# Design review: a minibinder for a bacterial methyl-accepting chemotaxis protein

The target was a bacterial methyl-accepting chemotaxis protein.

Target sequence: MPKTKLYANAKPSKSLKEKFVSQISEIVWKYKLSPDTINLAARDEFTEIQIFDILLKDPELSAEVLSVIDKAIPYPIFFRLCYEERIKGVAAFKRMAADGSGKWLVDEYFATEWMDSTNPAMSLPVALDLKTLYEQMLFMYIDLSPREGEALETLVERVKLIRKHRRELKALEAKMNCEKQFNRKVELNARVREIQERLRLLTVHC

Starting minibinder sequence: SFSARGMSKIELLASILYFLSENPSVLWTLKLEEDEDDDDDGMKITVTATNDNEEDKKVMDELVSAL

The predicted pose of the binder on its target:
Amino acid sequence: MPKTKLYANAKPSKSLKEKFVSQISEIVWKYKLSPDTINLAARDEFTEIQIFDILLKDPELSAEVLSVIDKAIPYPIFFRLCYEERIKGVAAFKRMAADGSGKWLVDEYFATEWMDSTNPAMSLPVALDLKTLYEQMLFMYIDLSPREGEALETLVERVKLIRKHRRELKALEAKMNCEKQFNRKVELNARVREIQERLRLLTVHC
Amino acid sequence: SFSARGMSKIELLASILYFLSENPSVLWTLKLEEDEDDDDDGMKITVTATNDNEEDKKVMDELVSAL
């Protein structure tokens, strides 16, 4: 495990162009997962899954940079971020727009921990078609166990709510720690407890 | 050669990625570099085919023509 000593300079913002140039050296289309390459049938909109290697100049990569790539390519993509002999998996939940336009929507991003790149490629999950393969691969990136019978889309929405409430909780706790008036502290603490209960209900299995 | 489309470099990058995705037989590498001579964007985009064969080279030539 890399130590958590990150050189966290909180730069307020960079233009998107500056982020591409400062963060990425190369984008490599590494593997194509399709019926003719892995002998799995297409199903629904899942006709191909692409594996990209992203050679980084900086251990940090903005999700908005990956979003440009994901929005340009009409297939699910699994990114492998490569930095100093380490690899990190990143993927968005991508789904077809319901409006019949044929447009892919790029939803929430999920990432693995950094791993040593000296290991060979991981084996693919067992699946009978490309849609199931995509779902099984993305489940490996999501750090929350699906409930019994929970569809991928429902799990993704639950993760998004958890992330939202965690941000709200962090903001309220900071506000409460700075509050000097007793009555206001009590009000903030009540809101904290409410959000903590929402998080508990979202996080429990079943 | 540059297209007369008048696109920003990010829009150009997206167009290149889309074109490449429609040619699924061609594995490729896209390199991004700082371009100090470009007053507008400062980003240089280079695309190469991974395999050295005539079919893949033709696809890269078509990309240049489409832009």
């Amino acid at each position: 495990m890399p130590k958590t000593k990150l050189y966290a300079n909180a730069k307020p913002s960079k233009s998107l162009k500056e982020k591409f140039v400062s963060q990425i050296s190369e984008i490599v289309w590494k593997y194509k997962l399709s019926p003719d390459t892995i002998n799995l049938a297409a199903r629904d909109e899942f006709t191909e899954i692409q594996i990209f290697d992203i050679l980084l100049k900086d251990p940090e990569l903005s999700a908005e940079v990956l979003s440009v790539i994901d929005k340009a390519i009409p297939y699910p993509i699994f990114f492998r971020l490569c930095y100093e002999e380490r690899i990190k998996g990143v993927a968005a939940f991508k789904r077809m727009a319901a409006d019949g336009s044929g447009k892919w929507l790029v939803d929430e991003y999920f990432a693995t921990e950094w791993m040593d790149s000296t290991n060979p490629a991981m084996s693919l999950p067992v699946a009978l078609d490309l849609k199931t393969l995509y779902e099984q691969m993305l489940f490996m990136y999501i750090d929350l166990s699906p409930r019994e019978g929970e569809a991928l889309e429902t799990l993704v929405e639950r993760v998004k709510l958890i992330r939202k409430h965690r941000r709200e909780l962090k903001a309220l706790e900071a506000k409460m720690n700075c509050e000097k008036q007793f009555n206001r502290k009590v009000e903030l603490n009540a809101r904290v407890r409410e959000i903590q209960e929402r998080l508990r209900l979202l996080t429990v299995h079943c | 050669s540059f297209s007369a489309r008048g696109m920003s470099k990010i829009e150009l990058l997206a167009s290149i990625l889309y074109f490449l995705s429609e040619n699924p037989s061609v594995l490729w590498t896209l390199k991004l570099e700082e371009d100090e001579d470009d007053d507008d964007d400062g980003m240089k985009i280079t695309v190469t085919a991974t395999n050295d064969n005539e079919e893949d080279k033709k696809v890269m030539d078509e990309l240049v023509s489409a832009l």

All structures and outcomes below were computational predictions, and none was tested by experiment.

## 1. Lys31Asp

Lys31, on the binder's second strand, lay against target Glu26 in the starting design. The predicted effect of Lys31Asp was unfavorable for binding. The variant could not be placed on the target with confidence, so its contacts were unknown. Putting a negative charge in place of a positive one beside Glu26 may have turned attraction into repulsion. The starting design remained the running best.

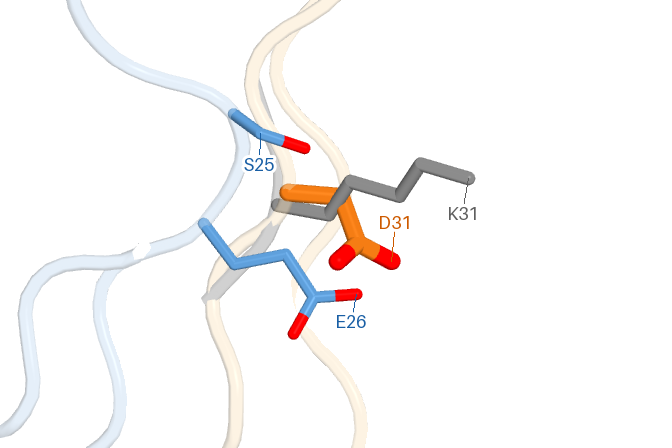
Lys31Asp beside target Ser25 and Glu26, with the old side chain in gray, the new one in orange and target residues in blue. Only one of the repeated predictions is pictured each time, with dashes for its possible hydrogen bonds; only those that persist from model to model count as bonds in the text.

## 2. Thr29Met

Thr29, on the same binder strand, touched target Glu26 and Val28. The modelled outcome of Thr29Met was a loss of binding, and the substitution was dropped. No reliable bound arrangement emerged. Threonine branches close to the backbone and favors strands, so a long, flexible methionine may have supported the pairing with the target's strand less well.

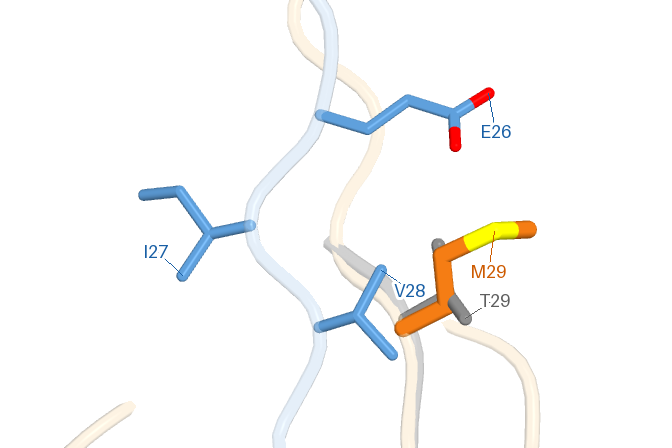
Thr29Met with target Glu26, Ile27 and Val28.

## 3. Tyr18Arg

Tyr18, on the binder's first helix, only grazed target Ala72. For Tyr18Arg, the computed verdict was a gain. Arg18 rested against Ala72 and hydrogen-bonded to its backbone, while binder Ile10 picked up a contact with target Val68. Arginine's reach and hydrogen-bond donors probably suited an exposed carbonyl at the end of this target helix. This design became the running best.

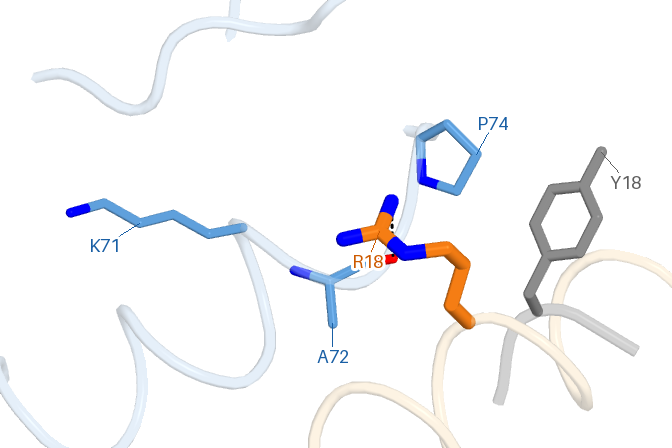
Tyr18Arg with target Lys71, Ala72 and Pro74.

## 4. Gly42Ser

Gly42, on the binder's third strand, made glancing contact with target Lys17 and Val21. With Gly42Ser, predicted affinity was similar to that of the running best. The binder shifted, but serine touched the same residues just as lightly, apparently adding little at this edge of the interface. Glycine was kept.

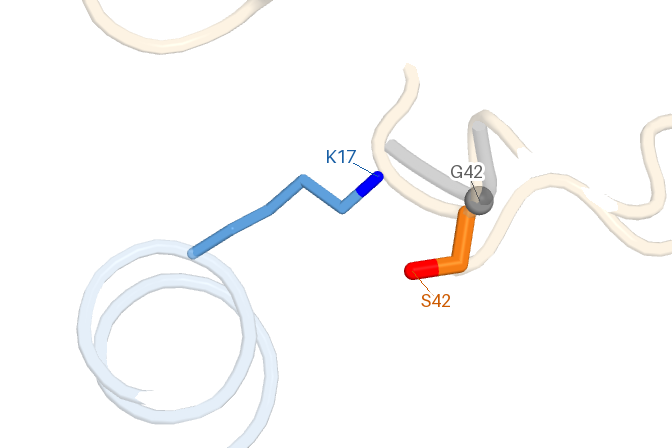
Gly42Ser near target Lys17.

## 5. Leu30Trp

Leu30, on the binder's second strand, shared a backbone hydrogen bond with target Ile27 and also packed against it. The computed effect of Leu30Trp was strongly unfavorable for binding. The complex had no dependable pose. Tryptophan's double ring may have been too large to fit where the strands met, and leucine stayed.

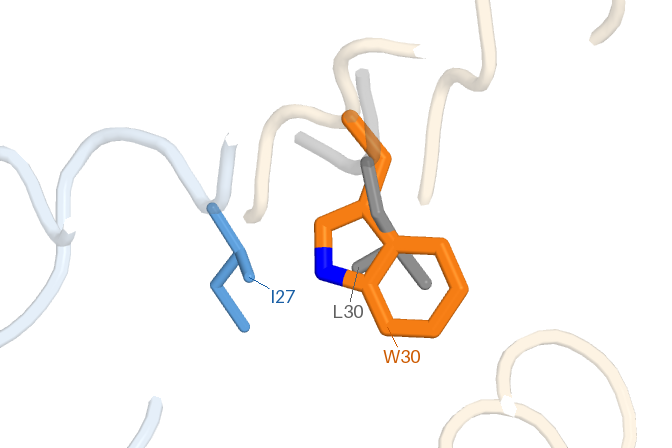
Leu30Trp beside target Ile27.

## 6. Asn23Phe

Asn23, in the loop after the binder's first helix, brushed target Trp29. The outcome of Asn23Phe was a large predicted gain in binding. Phe23 itself had no consistent contact with the target. However, the binder repositioned: its Thr50 gained a hydrogen bond to the backbone of target Trp29, and its Met43 left target Lys17. The benefit was probably indirect, perhaps through a change in how the loop sat. The substitution joined Tyr18Arg in the running best.

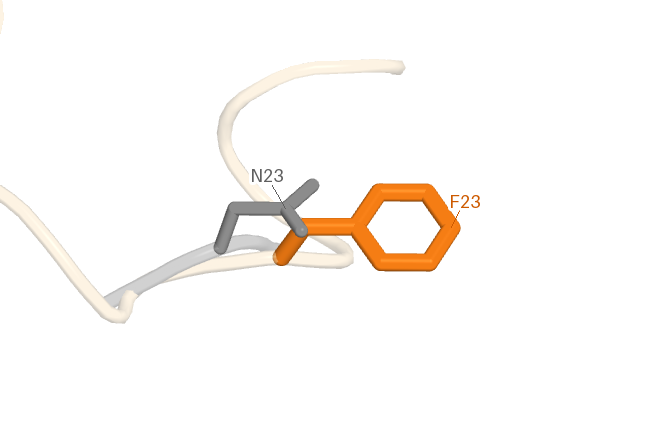
Asn23Phe, with no target residue close enough to be drawn.

## 7. Glu34Phe

Glu34, on the binder's second strand, rested on target Val21. For Glu34Phe, the modelled verdict was a large loss, and it was discarded. The ring reached target Phe20, Val21, Ile24 and Ile27, and the pose changed. New contacts included a salt bridge from binder Asp41 to target Lys17, but binder Leu27, Trp28 and Leu32 lost their packing on target Trp29, Phe52 and Ile24, respectively. The extra hydrophobic contact seemed to come at the expense of the existing fit.

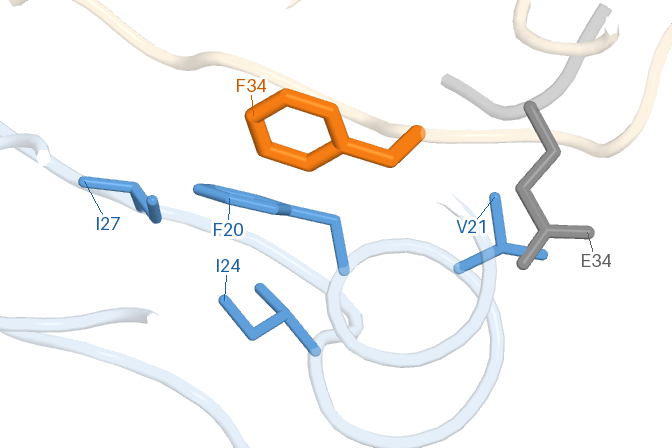
Glu34Phe with target Phe20, Val21, Ile24 and Ile27, the old binder overlaid on the new pose.

## 8. Leu27Ile

Leu27, in the loop leading into the binder's second strand, packed against target Trp29. Leu27Ile had far lower predicted affinity than the running best and was set aside. Isoleucine only skimmed target Val28, Trp29 and Lys30. The shifted binder found other contacts, but its Trp28 left target Phe52 and its Thr50 hydrogen bond disappeared. Since both side chains are hydrophobic and equal in size, the position of the branch probably mattered.

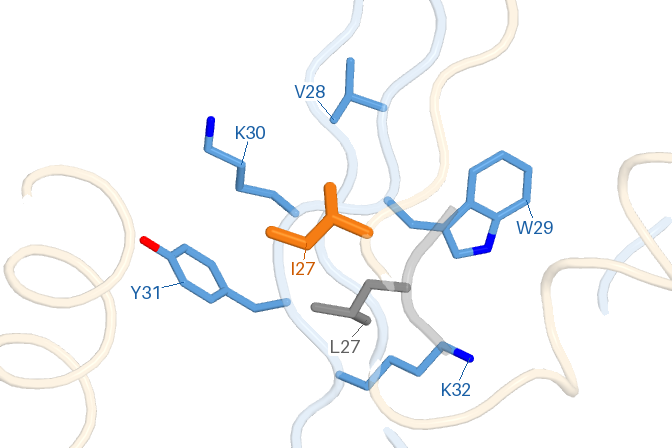
Leu27Ile with target Val28, Trp29, Lys30, Tyr31 and Lys32.

## 9. Leu30Phe

In the running best, binder Leu30 met target Ile27 through a backbone hydrogen bond. The predicted effect of Leu30Phe was neutral for binding. That bond survived a shift in pose, while binder Leu13 gained target Val68 and binder Thr29 lost target Glu26. Alongside the tryptophan result, this suggested room for a single ring but no reward for it. Leucine was retained.

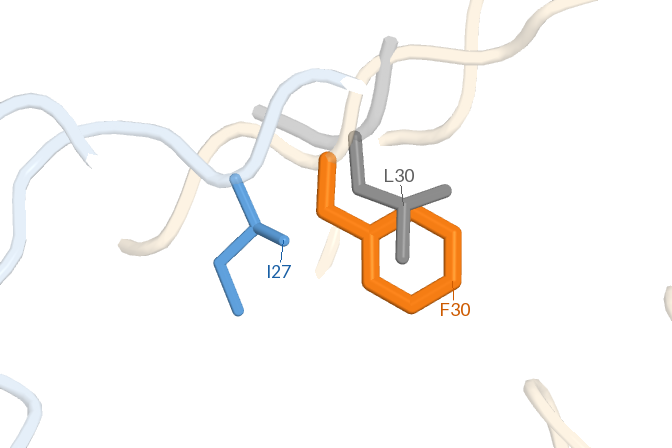
Leu30Phe beside target Ile27.

## 10. Val26Leu

Binder Val26, a loop residue, lightly touched target Trp29. The computed outcome of Val26Leu was a large loss of binding, so valine stayed. Leucine's contact with Trp29 was equally faint. The binder moved, bringing its Asp41 and Met43 against target Lys17 and losing the Thr50 hydrogen bond. The larger side chain may have disturbed the loop's shape.

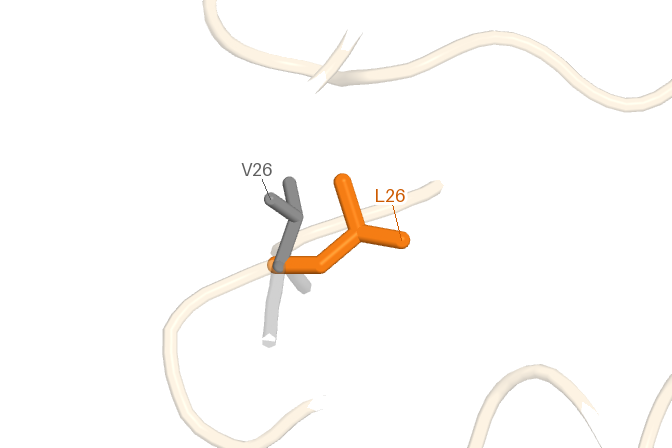
Val26Leu, with no target residue near enough to show.

## 11. Met7Asn

Met7, in the loop before the binder's first helix, had no lasting contact with the target. The predicted verdict on Met7Asn was a gain. Asn7 had no such contact either, so the interface did not explain the result. A polar residue may simply have suited this loop better. It was carried into the running best with Tyr18Arg/Asn23Phe.

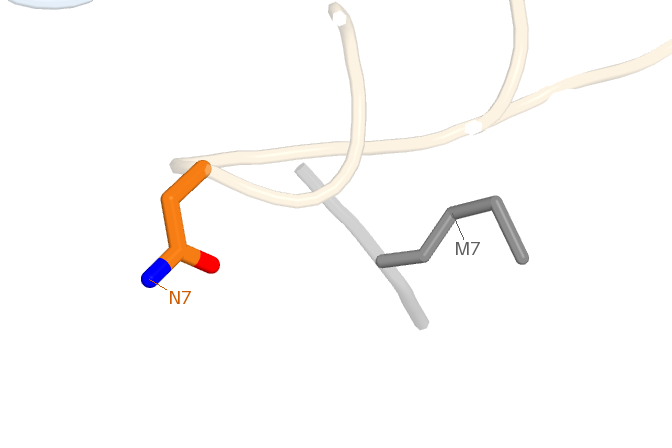
Met7Asn, with the old binder overlaid on the new pose and no target residue close enough to draw.

## 12. Asn53Asp

Asn53 sat in a later binder loop without steadily engaging the target. With Asn53Asp, modelled affinity was far lower than that of the running best. Aspartate also stayed off the target. Elsewhere, binder Lys9 lost target Glu18, Phe20 and Val21, while binder Ile10 gained target Leu16 and Lys17. The lost packing may have been costly, although its link to the new charge was unclear. Asparagine was kept.

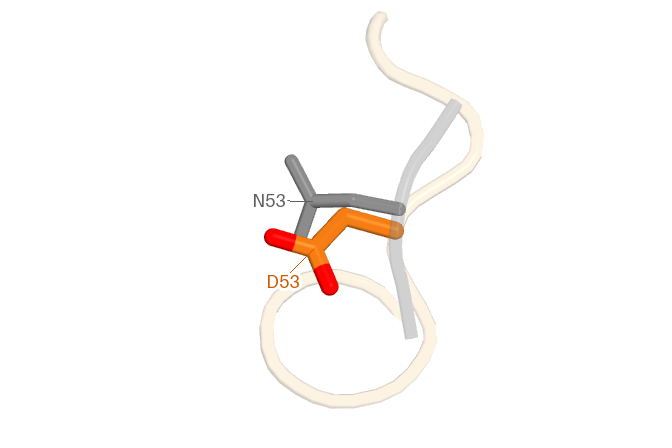
Asn53Asp, with no target residue within drawing range.

## 13. Lys44Ala

Lys44, on the binder's third strand, made no persistent target contact. The computed effect of Lys44Ala was unfavorable for binding, and it was not adopted. Alanine made none either, but the pose shifted. Binder Lys9 again lost target Glu18, Phe20 and Val21 as binder Ile10 met target Leu16 and Lys17. Lys44 may have helped position the binder indirectly, through its charge or its support of the strand.

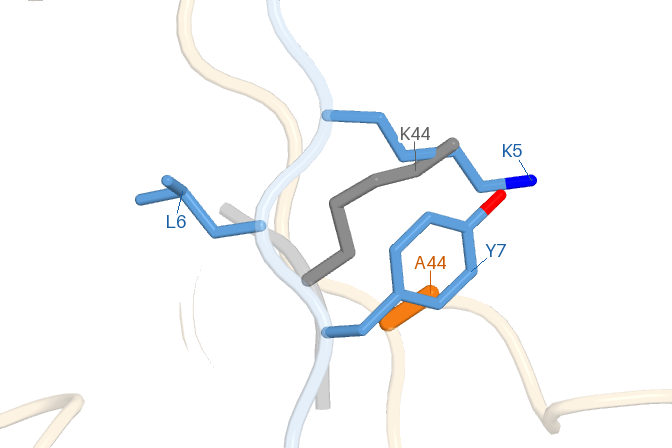
Lys44Ala with target Lys5, Leu6 and Tyr7.

## 14. Asn51Glu

Binder Asn51 was another loop residue with no regular partner on the target. The predicted outcome of Asn51Glu was no real change in binding. Glutamate found no partner either. Target Ile27 gained a contact with binder Leu32 and lost one with binder Trp28, possibly an even trade. The running best was unchanged.

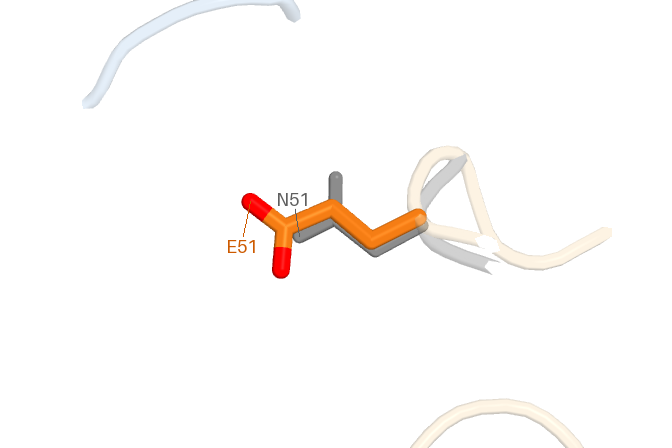
Asn51Glu, with no target residue near enough to be drawn.

## 15. Thr50Tyr

Thr50, in a binder loop, hydrogen-bonded to the backbone of target Trp29. The computed verdict on Thr50Tyr was a large loss. No trustworthy placement of the binder was found. Tyrosine also has a hydroxyl, but carries it much farther out on a rigid ring, which probably spoiled the bond's geometry and crowded the site. Threonine remained.

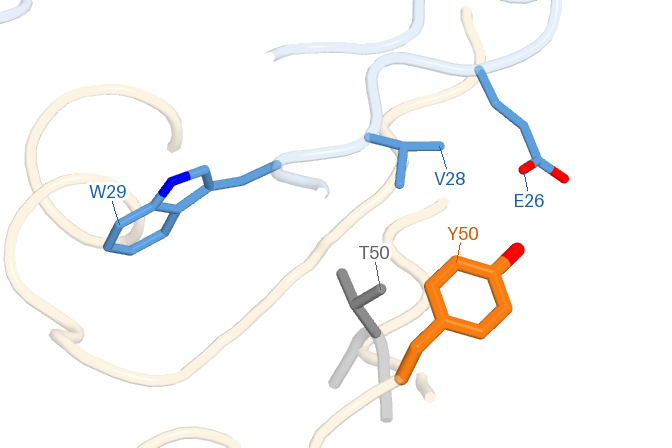
Thr50Tyr with target Glu26, Val28 and Trp29, the variant overlaid on the earlier design's pose.

## 16. Ser3Val

Ser3, on the binder's first strand, had no stable target contact. Ser3Val had lower predicted affinity than the running best and was left out. Val3 formed a backbone hydrogen bond with target Thr4, but in the altered pose binder Ser21 left target Ile73 and the Thr50 hydrogen bond was lost. The new attachment apparently did not make up for those it displaced.

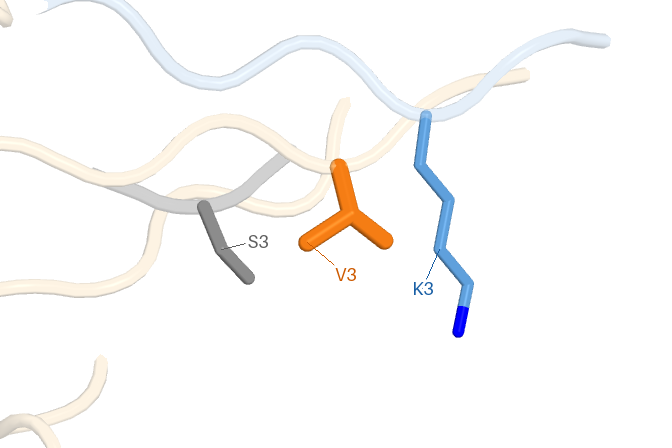
Ser3Val near target Lys3, with the old binder overlaid on the new pose.

## 17. Trp28Lys

Trp28, on the binder's second strand, nestled against target Ile27, Trp29 and Phe52 and paired with the backbone of Trp29. The modelled effect of Trp28Lys was strongly unfavorable for binding. Lysine kept both interactions with Trp29 but lost Ile27 and Phe52. The binder also shifted, and its Lys9 came away from target Glu18, Phe20 and Val21. A slender, charged side chain probably could not cover this hydrophobic patch as the broad ring had. Tryptophan was retained.

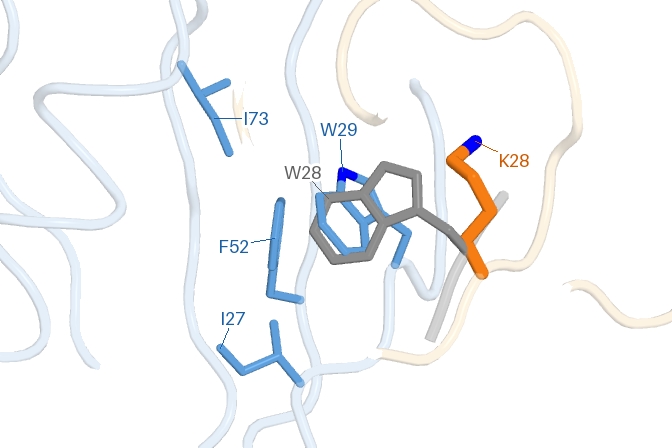
Trp28Lys with target Ile27, Trp29, Phe52 and Ile73.

## The final design and what the predictions favored

The best design overall was Met7Asn/Tyr18Arg/Asn23Phe, with a confidently modelled interface and far better predicted binding than the start.

Final sequence: SFSARGNSKIELLASILRFLSEFPSVLWTLKLEEDEDDDDDGMKITVTATNDNEEDKKVMDELVSAL

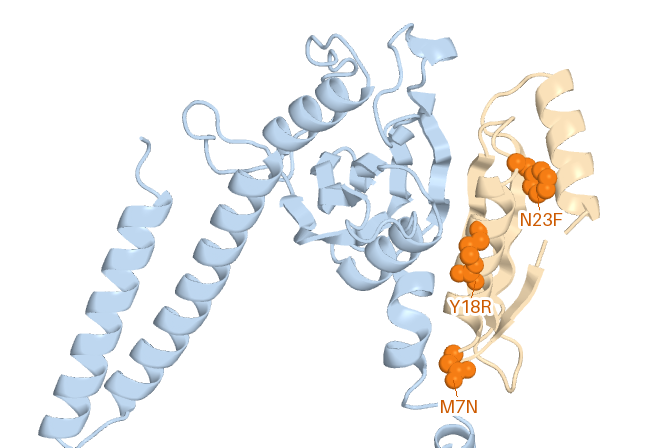
The whole final complex, with the target in pale blue, the binder in pale orange and side chains that differ from the start as orange spheres.

The predictions favored a binder strand paired with the target's strand, with backbone hydrogen bonds from binder Trp28, Leu30 and Leu32 to target Trp29, Ile27 and Ser25. Along it, they preferred a broad aromatic at position 28, threonine at 29, leucine or phenylalanine at 30, and lysine over aspartate at 31, opposite target Glu26. Around target Trp29, they favored leucine at binder position 27 for packing and a small hydrogen-bonding threonine at 50.

The binder's first helix carried much of the remaining interface. Its Lys9, Ile10 and Leu13 gathered around target Phe20, Leu17 covered target Ile69 and Ala72, and Ser21 met target Ile73, although none of these was varied. Arginine was preferred to tyrosine at binder position 18, beside target Ala72. Binder Phe23 and Asn7 helped without steady target contact.

The predictions argued against very bulky residues at binder positions 30 and 50, phenylalanine at 34, and even the conservative swaps tried at 26 and 27. Positions off the interface, such as binder Lys44 and Asn53, were not automatically safe to change. Designs that lost the binder's Lys9 packing, its Thr50 hydrogen bond or its Trp28 contact with target Phe52 were all predicted to bind worse, whatever contacts they gained.